Researcher: How does a nanobody grip a surface where acidic side chains, which prefer water, lie among greasy ones? The target is a glutathione S-transferase from Alphaproteobacteria.

Target sequence: MIYKVLTADQLAEVERGGLMQAPVDIADGYVHFSTSKQVQETLSTWFWDQTGCVLVSVSSNDFGPDLKWEVSRGGDFFPHVYAEVREYHISSIWPLDEFDADGSPLAPEFVLRQPEPTSKPERKA

Starting nanobody: DVQLQESGGGLVQAGGSLRLSCAASGSVSRLASMGWWRQAPGKEREFVARIYNTGYIYLADSVKGRFTISIDSAENTLALQMNRLKPEDTAVYYCFATRGQEYWGQGTQVTVSS

The two are predicted to dock like this:
Amino acid sequence: MIYKVLTADQLAEVERGGLMQAPVDIADGYVHFSTSKQVQETLSTWFWDQTGCVLVSVSSNDFGPDLKWEVSRGGDFFPHVYAEVREYHISSIWPLDEFDADGSPLAPEFVLRQPEPTSKPERKA
Amino acid sequence: DVQLQESGGGLVQAGGSLRLSCAASGSVSRLASMGWWRQAPGKEREFVARIYNTGYIYLADSVKGRFTISIDSAENTLALQMNRLKPEDTAVYYCFATRGQEYWGQGTQVTVSS
Repeated sequence: MIYKVLTADQLAEVERGGLMQAPVDIADGYVHFSTSKQVQETLSTWFWDQTGCVLVSVSSNDFGPDLKWEVSRGGDFFPHVYAEVREYHISSIWPLDEFDADGSPLAPEFVLRQPEPTSKPERKA
Repeated sequence: DVQLQESGGGLVQAGGSLRLSCAASGSVSRLASMGWWRQAPGKEREFVARIYNTGYIYLADSVKGRFTISIDSAENTLALQMNRLKPEDTAVYYCFATRGQEYWGQGTQVTVSS
């Protein structure tokens, strides 16, 4: 599974039959996702003090060659989807209603315990 | 392979209530969500309500406060309780389910008279 944070407005667009996308996805030309081990940093970096967000999961297997693991800041591989992502790709959804002391939304414990996809390249130790 | 069968449609007076049901059968394990879309004559299908396997519920603004969606996970049976019905709720109501793709029922007619 790979994960994406959506604002309330972005979720509403998906539910009306639109695309799952954020402004950065439009700018970059692919849909940004995080693994279970990357999601909390994403929340802390980009979503602090934001209420009404949800976390969605999609299967990394639903996109075939359109899923690409690309190196980003910090030298880790991040999952990028070069395809349209629609509501029917969603496997699960969680409201992000809990926050840490710094105002970052907390990822659900179930999500944090999940393994990363086996397709993720290994980093050299 | 998932099959969906709607029931509970009919004719009701404005201000009344109606309960739709949708039974899912076939390969129903690991369904991600189930829900309802509707289509009025001469209009495009519009989203009504969805419930995810986590219990998360999404309702269209036009039905919030009037419609309630629920699922019996043991029976894979979806219900839509429709209260304070209005003539503009008149439509064919389609059950749907998702698991990486969409599955659709045949639809059930709801007619709300003034």

Modeller: It has to cover the nonpolar groups while finding partners for the polar ones. Here the binder's CDR2 lies across target helix and strand residues, and CDR3 meets target Y88. Numbering is sequential along each chain, with no antibody scheme. All structures and binding effects are model predictions, so experiments could disagree.

Researcher: In CDR3, G100 makes a backbone-to-backbone hydrogen bond with target Y88. What does G100R do?

Modeller: It is predicted to diminish binding. The mutant has no reliable placement on the target, so contacts offer no explanation. The starting nanobody remains the working design.

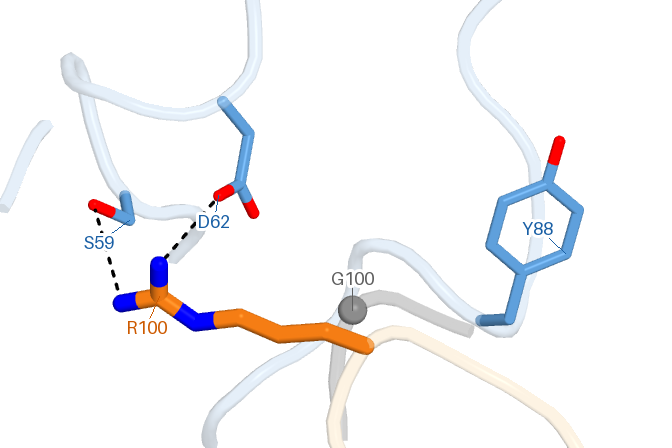
G100R near target S59, D62 and Y88, with the old side chain gray, the new one orange and target residues blue. The close-ups each come from a single predicted structure, whose polar contacts are dashed; only those that persist from model to model count as bonds in the text.

Researcher: S33, in CDR1, has no consistent contact with the target. What about S33K?

Modeller: Computed binding goes down, and the binding geometry becomes uncertain. A long, charged lysine may be hard to fit where a small serine sits. S33 stays.

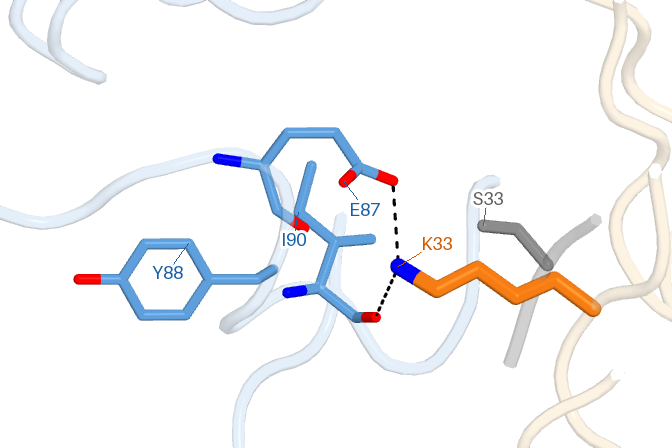
S33K with target E87, Y88 and I90.

Researcher: The binder's T54, in CDR2, touches target S92 and hydrogen-bonds to the I93 backbone. And T54H?

Modeller: This mutant is predicted to bind more weakly, with no settled orientation. Histidine probably cannot reproduce the bond that threonine's short hydroxyl arm offers the strand, so T54 is kept.

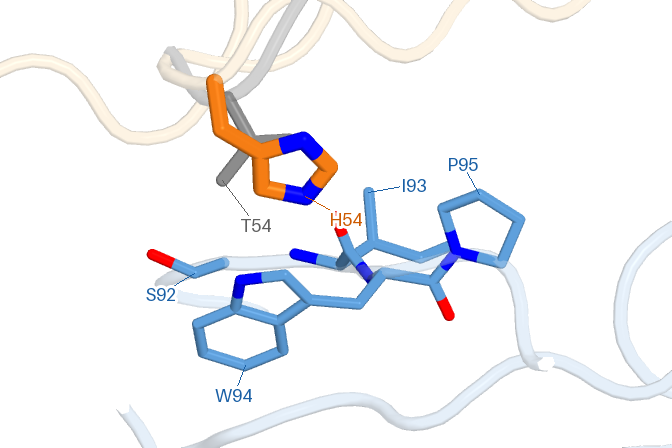
T54H overlaid on the working design's pose, with target S92, I93, W94 and P95.

Researcher: Y56, in CDR2, rests on target L11, V54, I93 and P95, and G100 bonds to the target Y88 backbone. How does Y56F+G100R fare?

Modeller: The pair is predicted to boost binding and becomes the working design. F56 covers the same nonpolar patch, perhaps more comfortably without a hydroxyl. R100 keeps the backbone bond and adds packing and a salt bridge with target D62. Since G100R alone diminishes computed binding, F56 seems to matter in this combination, but there is no Y56F-only mutant to show whether it suffices.

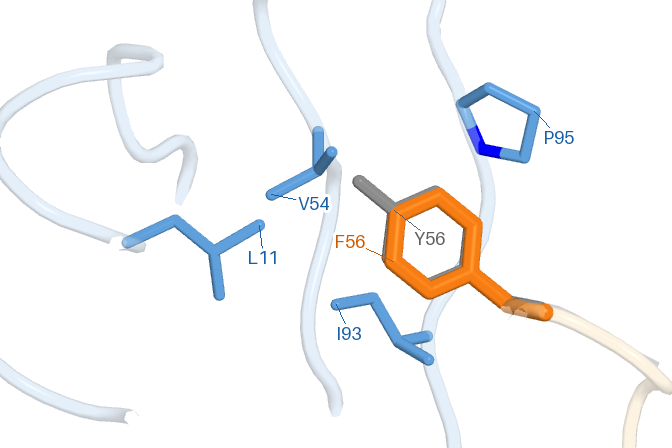
Y56F with target L11, V54, I93 and P95.

Researcher: R99, in CDR3, only grazes target Y88. What happens with R99N?

Modeller: Computed binding goes up, and N99 joins the working design. It too just brushes target Y88, so the contacts don't explain the gain. An effect on the loop's shape is one possibility.

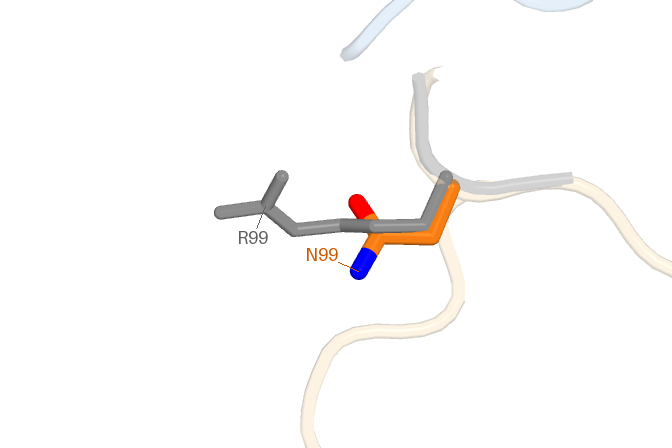
R99N, with no target residue near enough to be drawn.

Researcher: Y52, in CDR2, hydrogen-bonds to target E15 and lies against E15, I90 and I93. What of Y52R?

Modeller: It is predicted to diminish binding sharply, leaving no dependable model of the complex. Arginine could in principle pair with glutamate, but it likely replaces the ring poorly against two isoleucines. Y52 stays.

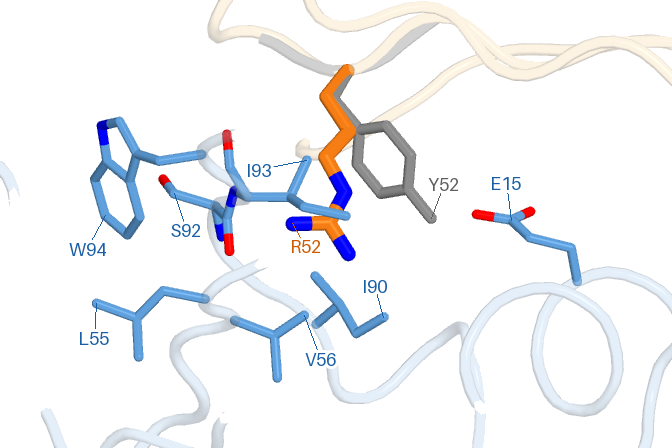
Y52R overlaid on the working design's pose, with target residues including E15, I90 and I93.

Researcher: E102, in CDR3, leans on target Y88 and sits near the like charge of target E87. How about E102R?

Modeller: The mutant is predicted to bind more tightly and is the new working design. R102 packs against both target residues and forms a salt bridge with E87. Turning a repulsion into an attraction is the likely reason.

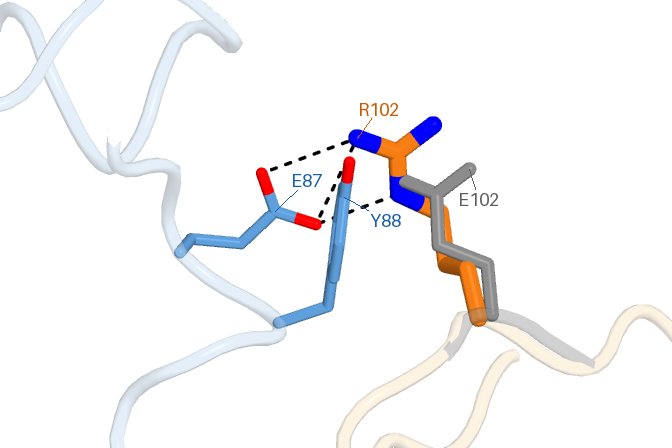
E102R with target E87 and Y88.

Researcher: The binder's T54 now touches target W94 and still bonds to the I93 backbone. What does T54I do?

Modeller: Computed binding goes down, so threonine stays. I54 still touches target W94, but the hydrogen bond is gone, as is the one from binder N53 to the target S91 backbone. Isoleucine branches like threonine yet lacks its hydroxyl, which appears to help hold CDR2 along the strand.

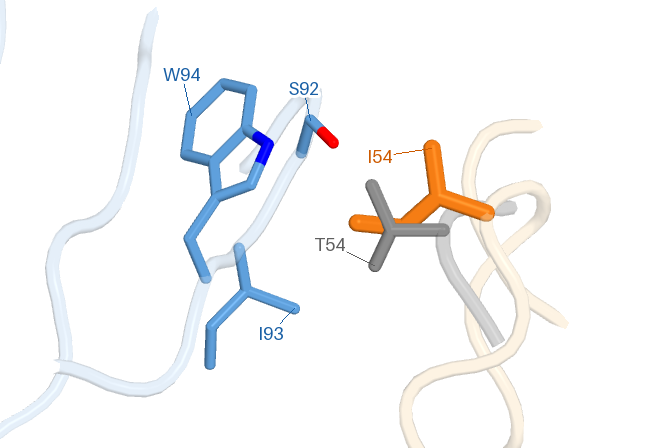
T54I with target S92, I93 and W94.

Researcher: R50, in CDR2, contacts target E87 and forms a salt bridge with E15, while Y52 meets target E15, I90 and I93. And R50Q+Y52R?

Modeller: This mutant is predicted to bind far more weakly, has no trustworthy orientation and is dropped. Moving the positive charge along CDR2 apparently does not make up for the ring. Y52R alone already causes a large predicted loss, so R50Q's share is unknown.

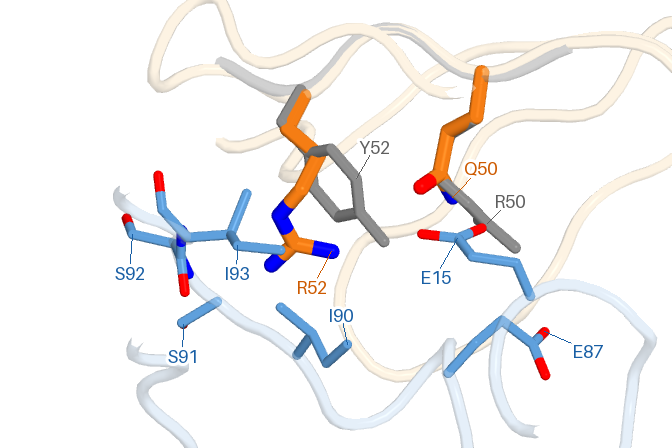
R50Q+Y52R overlaid on the working design's pose, with target residues including E15, E87, I90 and I93.

Researcher: Y58, in CDR2, covers L11, A12 and E15 on a target helix. What follows from Y58N?

Modeller: Computed binding goes down steeply, and Y58 is retained. N58 reaches only target E15. Elsewhere, binder Y52 stops packing against E15, and framework W37 loses target G17. The broad ring probably both covers the helix and steadies neighboring contacts.

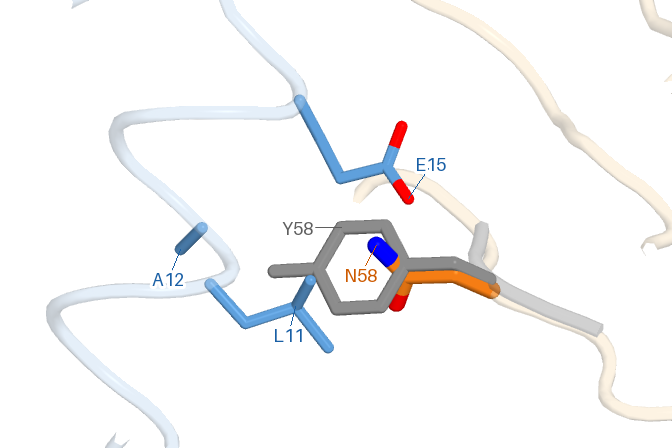
Y58N with target L11, A12 and E15.

Researcher: In CDR3, Q101 hardly meets target Y88, while R102 lies against it and pairs with target E87. What about Q101W+R102Y?

Modeller: Together they are predicted to diminish binding greatly, and neither is kept. The complex is too uncertain to read contacts from. Tyrosine cannot form the salt bridge and tryptophan may crowd the loop, but their effects cannot be separated.

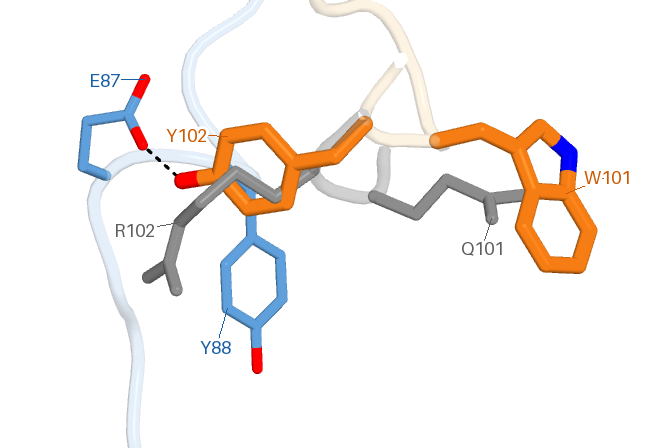
Q101W+R102Y with target E87 and Y88.

Researcher: Binder T54 meets target W94 and the I93 backbone, and R100 engages target D62 and the Y88 backbone. How does T54I+R100S do?

Modeller: Computed binding goes far down, with no convincing placement, so the working design stands. The drop exceeds that of T54I alone, suggesting that R100 contributes here, plausibly through the salt bridge that serine cannot make.

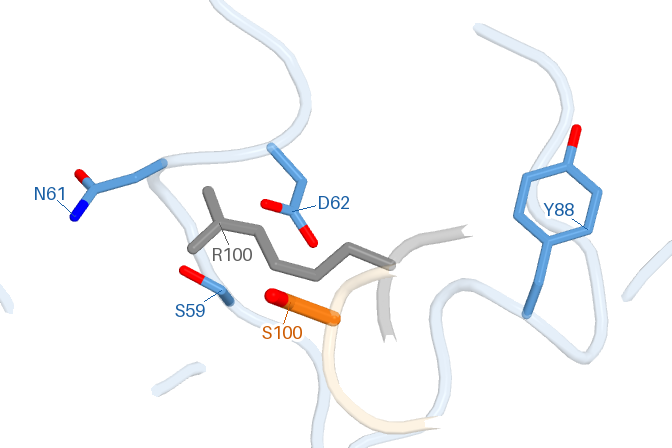
R100S with target S59, N61, D62 and Y88.

Researcher: Y52 touches target E15, I90 and I93, and Y58 touches target L11, A12 and E15. What is the result of Y52E+Y58S?

Modeller: The mutant is predicted to bind much more weakly, and its position is unresolved. It removes two rings from nonpolar surface and may put a negative charge beside target E15. Either change could be responsible, and both tyrosines stay.

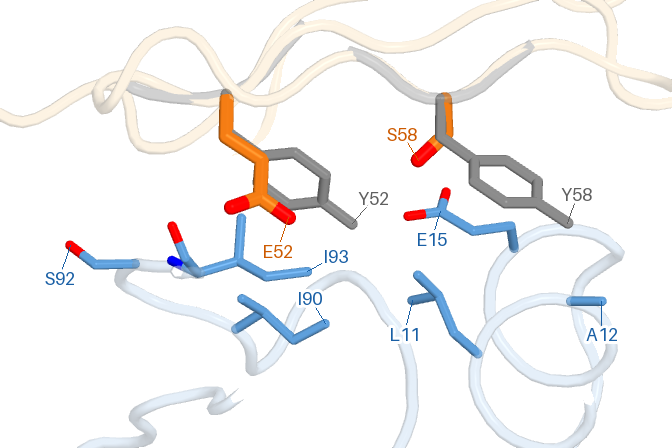
Y52E+Y58S overlaid on the working design's pose, with target residues including L11, E15, I90 and I93.

Researcher: T98, in CDR3, sits against target Y88. What does T98F bring?

Modeller: It is predicted to diminish binding severely and is set aside. No clear bound arrangement emerges. Two aromatic rings can stack well, but this spot may only have room for something near threonine's size.

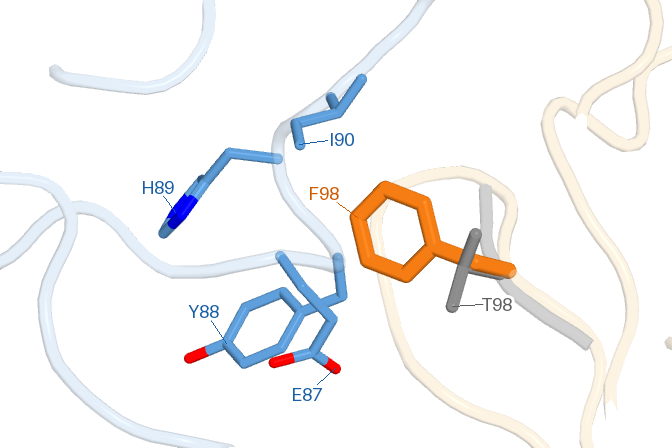
T98F overlaid on the working design's pose, with target E87, Y88, H89 and I90.

Researcher: R102 has its salt bridge to target E87 and packs against E87 and Y88. And R102N?

Modeller: Computed binding goes down by a wide margin, so arginine remains. N102 hydrogen-bonds to target E87 but loses the salt bridge and the packing, and binder W37 loses target G17. A short, neutral partner seems a poor substitute for arginine's charge and reach.

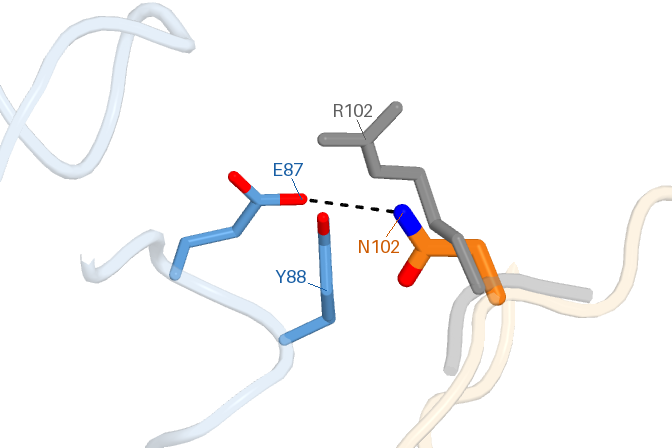
R102N with target E87 and Y88.

Researcher: Q101 makes only glancing contact with target Y88. What about Q101L?

Modeller: Computed binding is essentially unchanged, and Q101 stays. Leucine also just skims target Y88, which suggests that this side chain does little at the interface.

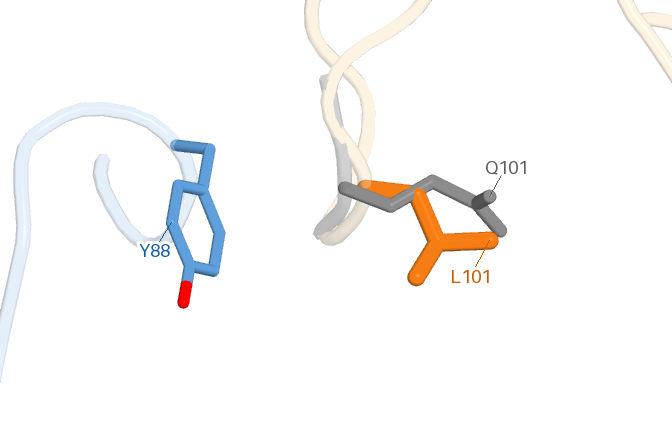
Q101L with target Y88.

Researcher: Which design comes out best overall?

Modeller: The one carrying Y56F+R99N+G100R+E102R. It is predicted to bind far more tightly than the start, with a confidently modelled interface.

Final nanobody: DVQLQESGGGLVQAGGSLRLSCAASGSVSRLASMGWWRQAPGKEREFVARIYNTGFIYLADSVKGRFTISIDSAENTLALQMNRLKPEDTAVYYCFATNRQRYWGQGTQVTVSS

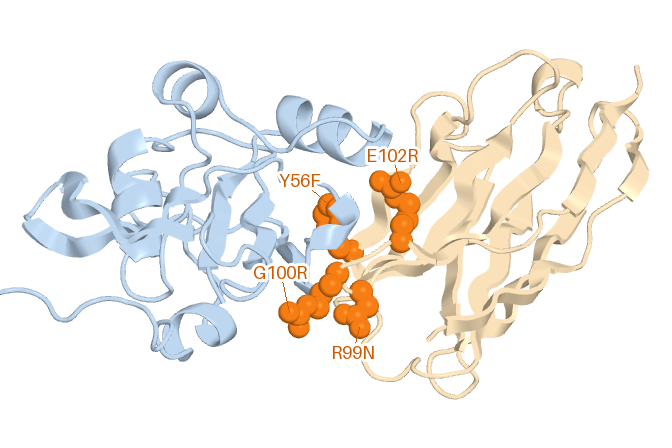
The final complex, with the target pale blue, the binder pale orange and side chains that differ from the start as orange spheres.

Researcher: So what does this target want from a binder?

Modeller: The predictions favor aromatic cover from CDR2: Y52 between target E15 and the isoleucines I90 and I93, Y58 over the target helix, and F56 on the patch of target L11, V54, I93 and P95. They favor small polar groups along the target strand, where binder N53 and T54 supply hydrogen bonds.

Positive charge is favored where it meets an acid: binder R102 with target E87 and, alongside F56, R100 with target D62. Binder R50 pairs with target E15, though it is never changed alone. Elsewhere on the binder, asparagine is preferred to arginine at 99, and 101 accepts glutamine or leucine.

The predictions argue against replacing the binder's tyrosines at 52 and 58 with charged or small residues, removing the hydroxyl at 54, placing lysine at 33 or a bulky ring at 98, and leaving an acidic or short neutral side chain at 102.